Scientist: The target is a DinB family protein from Actinomycetes.

Target sequence: MTWTAPAITRTPEISVGDERPMLESWLDYHRQTLLLKCAGLTADQLRTPSVEPSGLTLLGLVRHLAEVEAWWFRENFAGQRVDYPYYTPEHPDADHDVSTADAEADFATYHREVELARAAVAGRSLDETFTEVGPKRRTFNLRWVYLHMIEEYARHNGHADLIRERIDGVTGE

Starting minibinder: GMRELLRLLAWRHDAQDIYLRLLQREATEALAAGDISDEERRAYRAQLVEVEELEAELEVQQAQ

Predicted structure:
């Protein structure tokens, strides 16, 4: 009858180690934190913009971060052609338009994009550079992408903390 | 238009960049296929010019 977001146990961030495993563990911790903030909620709860006047929802954040994973790891770094699951030129905020979204399908999409992102960078050096797509033509390396993605998740996990608290009172990092 | 949509996306990290990339890709692919009217061709060429202008403006704003 009612699907709920899966439970999750986070893997702690590595505090001592080589740079690549450390960056990966910090990114994975934040990926898992987003899912933890959703855990146990129904699709209706995940679609709820609980912090007025913001239209942000937990499901919208899951959809958004699936596209940002694809944007940086797959299209920018790996040079893949990406067909974004929500984003179109006509509806550039479609990721946050969750009123009729299928939450179970959106979670599957998120997990698939994370797996594709991991595959896109497997075996690649943190020092490898690329030029971003589009006319800005800035140059970054893979190390920068990991730092940017950690920042992206940390900022939105702060949003998720408040959204979750307003839905059912659950708190925590 | 495009400028107004960019303002709506400003608070969403990376969203403006994705939007401009998708507009660029749409126009580039349509022009390469060549299966379009002269009117459509002009519109897509104008879209590419506007995307380039908006990206330049975004770069100035981000530097401030």
């Amino acid at each position: 009858m009612t699907w709920t977001a899966p439970a999750i146990t986070r893997t702690p961030e590595i505090s001592v180690g080589d740079e690549r495993p450390m960056l990966e563990s910090w990114l994975d911790y934040h990926r898992q934190t987003l899912l933890l903030k959703c855990a146990g909620l129904t699709a209706d709860q995940l679609r709820t913009p609980s912090v007025e006047p913001s239209g942000l929802t937990l499901l919208g954040l899951v959809r958004h971060l699936a596209e940002v994973e694809a944007w940086w790891f797959r299209e920018n770094f790996a040079g893949q052609r990406v067909d974004y699951p929500y984003y179109t030129p006509e509806h550039p905020d479609a990721d946050h338009d969750v009123s009729t979204a299928d939450a179970e399908a959106d979670f599957a999409t998120y997990h698939r994009e994370v797996e594709l992102a991991r595959a896109a960078v497997a075996g690649r050096s943190l020092d490898e550079t690329f030029t971003e797509v589009g006319p800005k033509r800035r140059t970054f390396n893979l190390r920068w992408v990991y730092l940017h993605m950690i920042e992206e998740y940390a900022r939105h996990n702060g949003h998720a903390d408040l959204i979750r608290e307003r839905i059912d009172g659950v708190t925590g990092e | 238009g495009m400028r107004e949509l960019l303002r709506l996306l400003a608070w969403r990290h990376d969203a403006q960049d994705i939007y401009l990339r998708l507009l660029q890709r749409e126009a580039t692919e349509a022009l390469a296929a060549g299966d379009i009217s002269d009117e459509e061709r002009r519109a897509y060429r104008a879209q590419l010019v506007e995307v380039e202008e908006l990206e330049a403006e975004l770069e100035v704003q981000q530097a401030q």

Every structure and binding effect discussed here is computed, not measured. What does the binder mutation R21H do?

Colleague: It is predicted to boost binding and becomes the baseline. In helix 2, arginine lies against the target's W71 and V133 and forms a salt bridge with E75. Histidine keeps both neighbors while touching and hydrogen bonding to E75, so a compact polar ring may fit better.

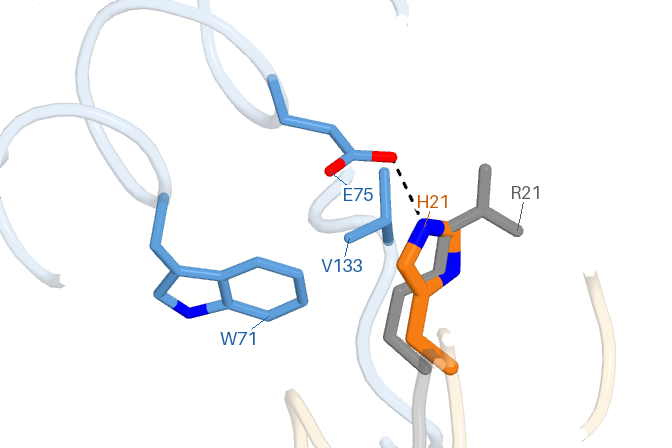
R21H near W71, E75 and V133, with the old side chain gray, the new one orange and target residues blue. The close-ups each come from a single predicted structure, whose polar contacts are dashed; the text counts only contacts that most of the models share.

Scientist: What about R25Q, a turn along that helix?

Colleague: The calculation disfavors it. Arginine pairs with the target's E75 and D83, rests against R81 and hydrogen bonds to the V82 backbone. The glutamine variant cannot be placed reliably, so blaming the loss of those links is an inference.

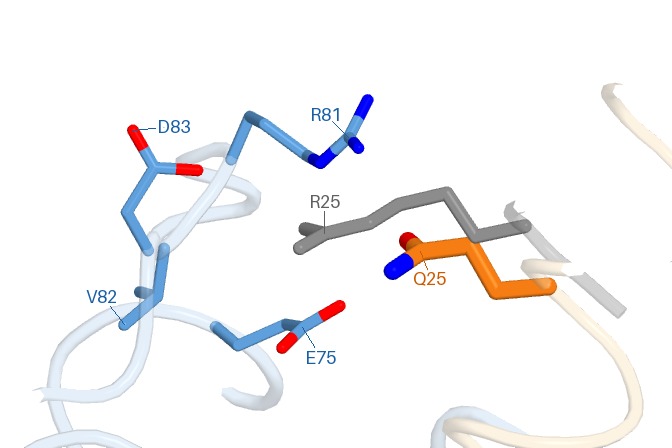
R25Q with target residues E75, R81, V82 and D83.

Scientist: And R12S, in the loop before helix 2?

Colleague: It far outperforms the baseline in silico and is kept. Arginine contacts the target's D93, D95 and H96, whereas serine only grazes H64 and E152. Binder H13 loses target E152, but binder W11 gains target H64, H96 and H156. Removing bulk may let the loop settle.

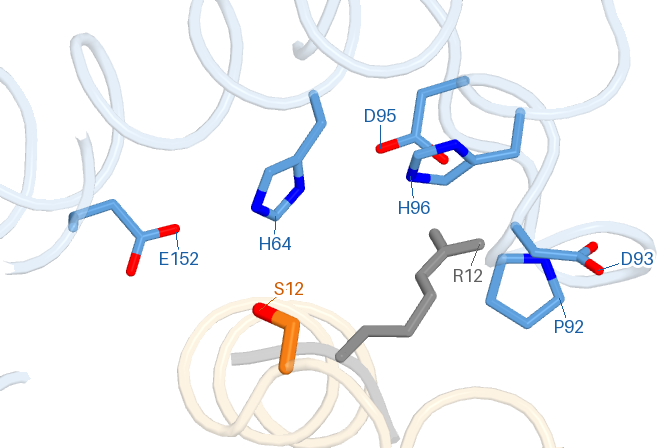
R12S with target residues H64, D93, D95, H96 and E152.

Scientist: How does L5W+L22W fare?

Colleague: The pair is predicted to diminish binding. In helix 1, W5 keeps target P92 and adds D93. In helix 2, W22 keeps target Y84 and Y87 and adds D83 and P89. The added contacts don't explain the setback, and neither mutation can be singled out.

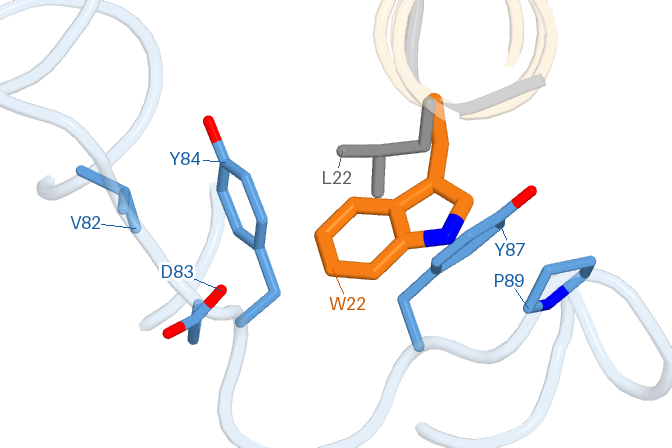
L22W with target residues D83, Y84, Y87 and P89.

Scientist: What happens with E29R+E55F?

Colleague: It underperforms in silico. Binder position 29 trades a salt bridge with target R81 for a like-charge encounter, and binder R25 loses its bridge to target D83. In helix 3, F55 touches target P135 as glutamate does. Repulsion is plausible, though this round doesn't isolate it.

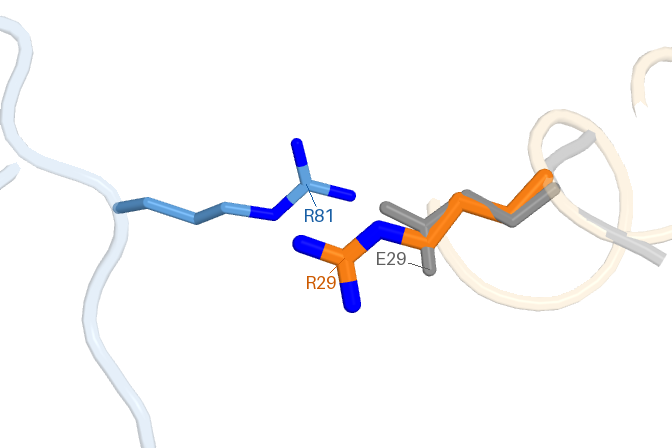
E29R beside target residue R81.

Scientist: And serine at binder position 25, R25S?

Colleague: That is predicted to be harmful. Serine makes no lasting contact, probably because a short, neutral side chain cannot replace arginine's bridges to the target's E75 and D83.

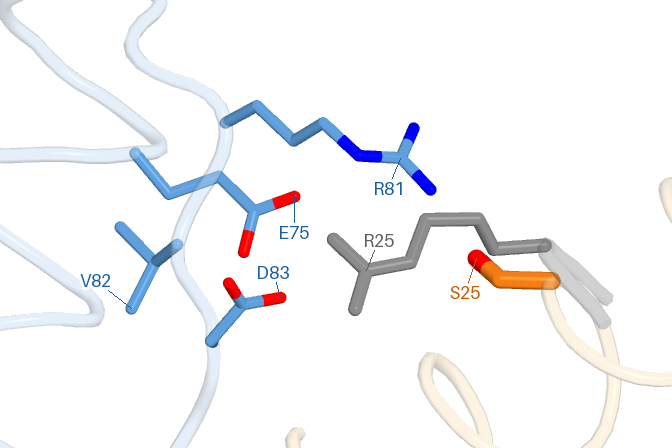
R25S with target residues E75, R81, V82 and D83.

Scientist: What does L5S+E59H do?

Colleague: It is predicted to be harmless but no help, so the baseline stays. Serine retains only a trace of leucine's contact with target P92, and histidine, in helix 3, lies against target K136 as glutamate does. Both positions may be tolerant, or the effects may cancel.

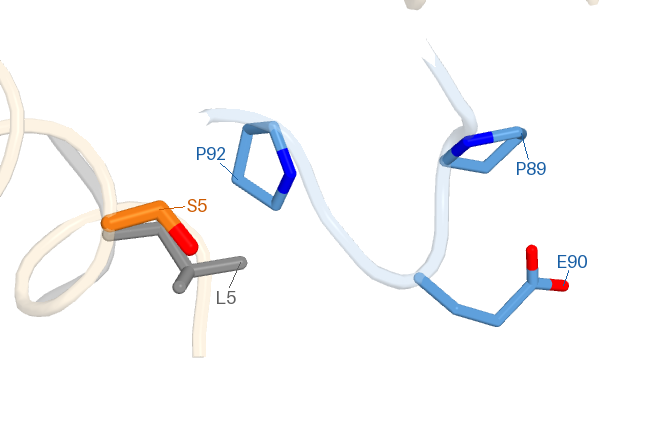
L5S with target residues P89, E90 and P92.

Scientist: How about L8R+E59I?

Colleague: The calculation favors it, and both mutations carry forward. In helix 1, leucine has no stable partner, while arginine forms a salt bridge with target D93. Isoleucine keeps position 59 against target K136 and adds P135. Charge pairing, nonpolar contact or both could be responsible.

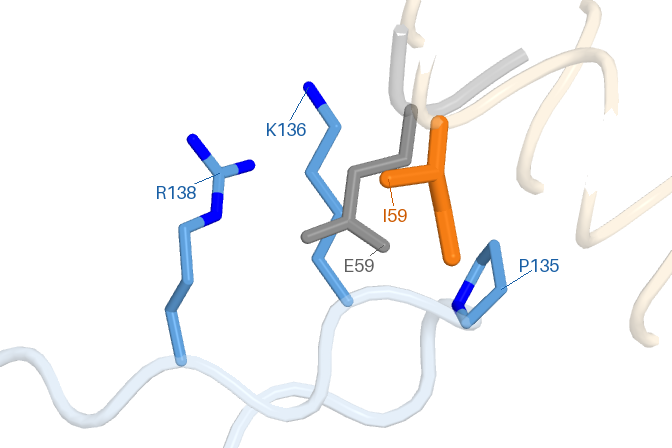
E59I with target residues P135, K136 and R138.

Scientist: And D14I+E26F, both in helix 2?

Colleague: They are predicted to diminish binding sharply. Aspartate hydrogen bonds to the target's W72 and H148; isoleucine cannot, although it still touches V68 and W71. Phenylalanine gives up glutamate's contact with target P89. The missing hydrogen bonds are a likely cause, but the two mutations aren't separated.

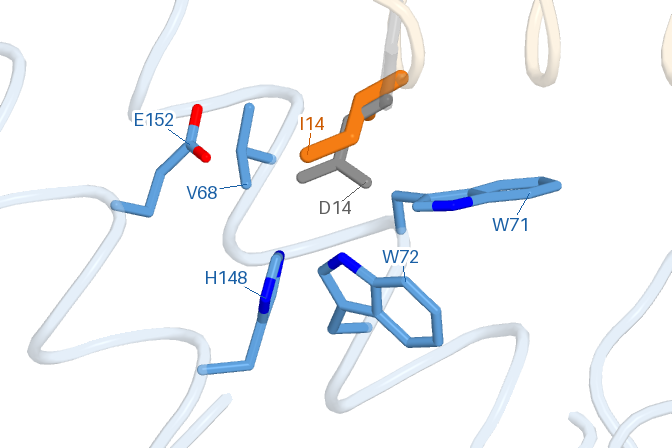
D14I with target residues V68, W71, W72 and H148.

Scientist: What about E26Q alone?

Colleague: It performs about level with the baseline in silico and isn't adopted. Glutamine meets target P89 just as glutamate does, suggesting that this contact needs no charge.

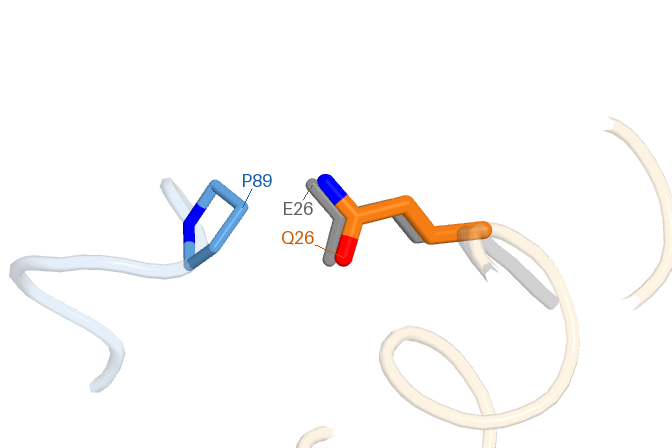
E26Q beside target residue P89.

Scientist: How does D17M+R25Y come out?

Colleague: It is strongly disfavored by the calculation. In helix 2, aspartate sits against the target's W71 and P135, while methionine merely brushes W71. Tyrosine keeps target R81 but lacks arginine's links to E75, V82 and D83. Binder E29 also loses its bridge to target R81, so the damage may have several sources.

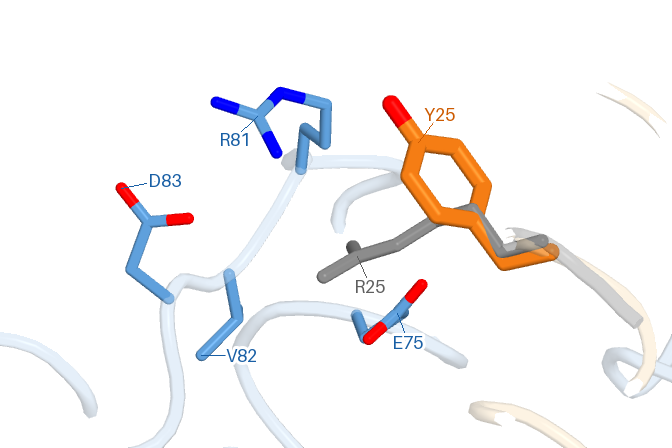
R25Y with target residues E75, R81, V82 and D83.

Scientist: And reversing the charge with R25D?

Colleague: That underperforms in silico. Aspartate finds no consistent partner, even with target R81 nearby. As with the other replacements here, the long positive side chain that seems to suit the target's E75 and D83 is gone.

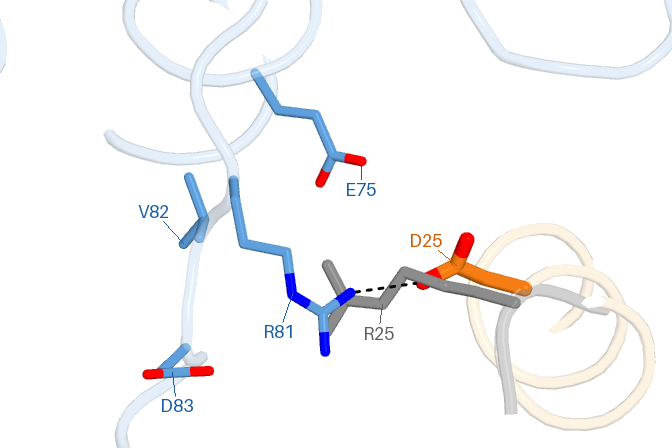
R25D with target residues E75, R81, V82 and D83.

Scientist: Back in the loop, what does S12T do?

Colleague: It is predicted to diminish binding. Like serine, threonine only skims the target, here at H64, R155 and H156. However, binder W11 loses its backbone hydrogen bond to target R155, and binder D14 loses target V68. The extra methyl group may shift the loop.

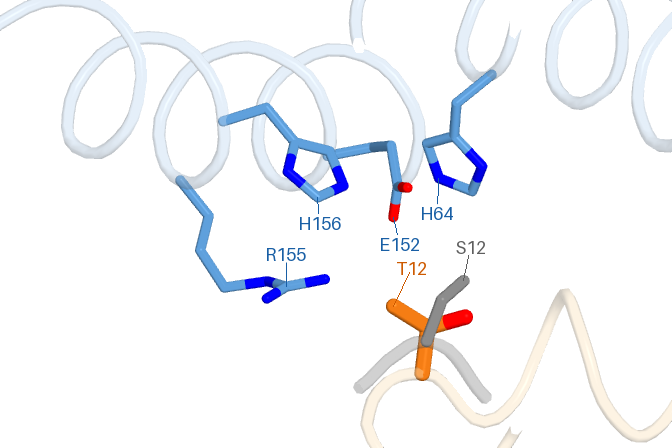
S12T with target residues H64, E152, R155 and H156.

Scientist: What about E29D in helix 2?

Colleague: The calculation is essentially indifferent, and glutamate stays. The shorter acid still forms the salt bridge with target R81, so charge appears to matter more than reach.

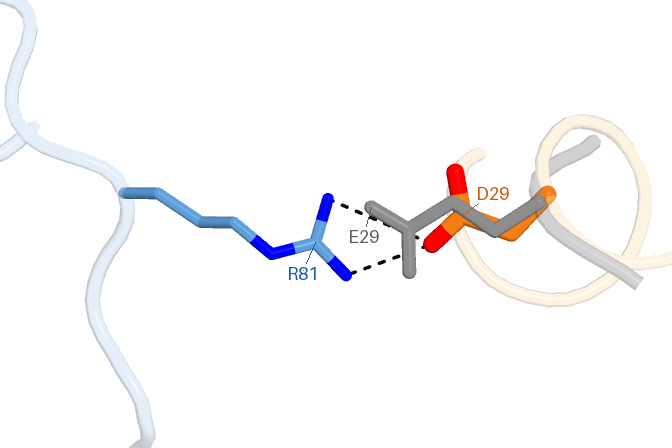
E29D beside target residue R81.

Scientist: And E55G in helix 3?

Colleague: It is predicted to be helpful and joins the baseline. Glutamate rests on target P135, while glycine hardly reaches P135 or K136. Elsewhere, binder D17 gains salt bridges with the target's K136 and R138, and binder D14 settles against target H148, though binder I59 loses target P135. Glycine usually destabilizes helices, so the benefit may come indirectly from this rearrangement.

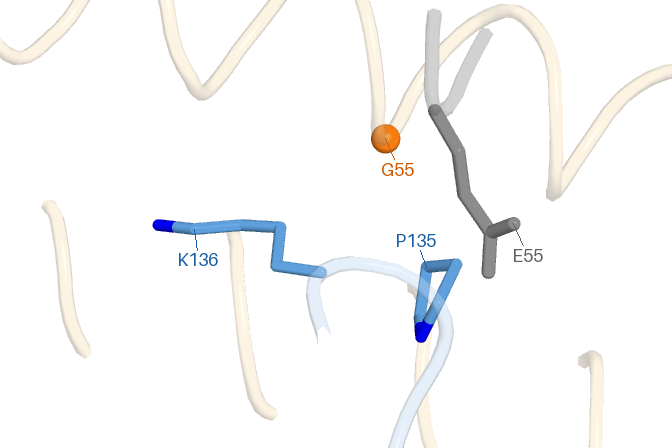
E55G with target residues P135 and K136.

Scientist: What happens with I18T+L22P?

Colleague: It underperforms badly in silico. In the baseline, isoleucine covers target W71, and leucine meets the target's Y84 and Y87. No dependable bound arrangement emerges for the variant. Threonine offers less nonpolar surface and proline could break helix 2, but both explanations are inferences.

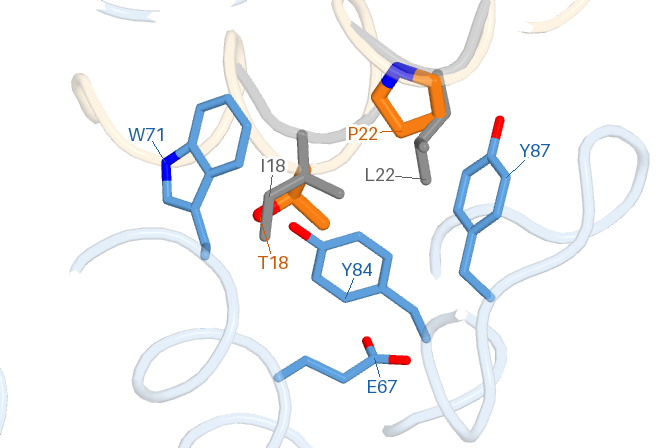
I18T+L22P laid onto the baseline's pose, with target residues E67, W71, Y84 and Y87.

Scientist: How does the loop respond to W11Q?

Colleague: Predicted binding hardly changes, and tryptophan stays. It contacts the target's H64, H96 and H156 and makes a backbone hydrogen bond to R155, whereas glutamine just grazes R155. The contacts don't explain why so much can go at so little cost.

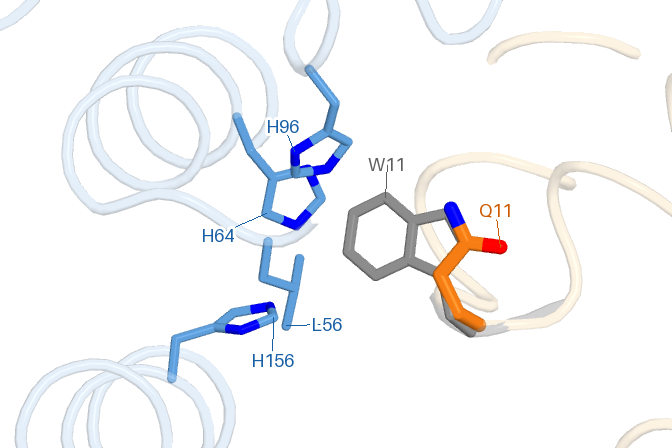
W11Q with target residues L56, H64, H96 and H156.

Scientist: And D17M+Y19V?

Colleague: The pair is predicted to be harmful. Methionine touches the target's W71 and P135 but forfeits aspartate's bridges to K136 and R138. Valine, also in helix 2, keeps tyrosine's target partners, Y87 and P92, with a smaller side chain. Either change could contribute.

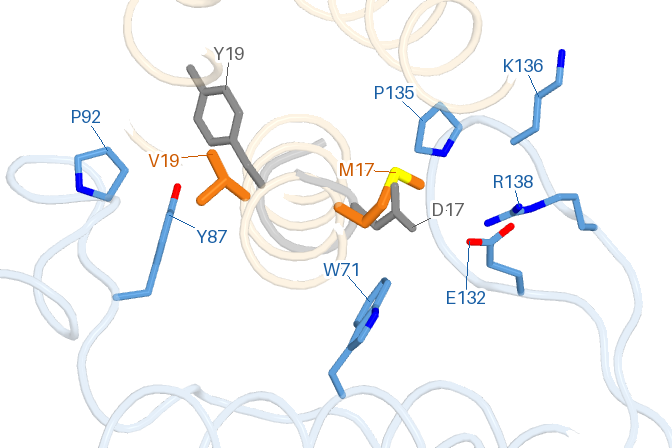
D17M+Y19V with target residues W71, Y87, P92, P135, K136 and R138.

Scientist: Which design ranks highest overall?

Colleague: The one carrying L8R+R12S+R21H+E55G+E59I. It far outperforms the start in silico, and its interface is predicted with confidence.

Its sequence: GMRELLRRLAWSHDAQDIYLHLLQREATEALAAGDISDEERRAYRAQLVEVEELGAELIVQQAQ

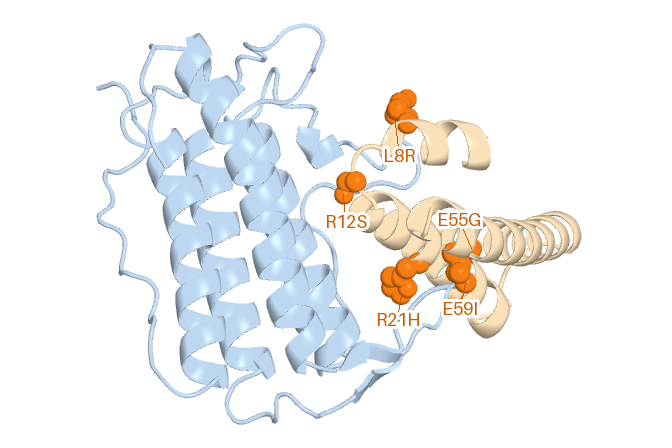
The final complex, with the target pale blue, the binder pale orange and side chains that differ from the start as orange spheres.

Scientist: So what does this target want from a binder?

Colleague: The predictions favor an interface carried by helix 2. Single mutations support histidine at binder position 21, against the target's W71, E75 and V133, and arginine at 25, bridging the target's E75 and D83. Paired mutations suggest, less firmly, aspartate at 14 for target W72 and H148, aspartate at 17 for target K136 and R138, and an acid at 29 for target R81. They also point to aliphatic side chains at 18 and 22, facing the target's aromatic rings.

Around that helix, the calculations prefer small residues, serine at 12 and glycine at 55, along with arginine at 8 and isoleucine at 59 as a pair. Positions 11 and 26 tolerate glutamine. The predictions argue against enlarging position 12 or removing the positive charge at 25 and, more tentatively, against nonpolar residues at 14 and 17, a positive charge at 29, or proline within helix 2.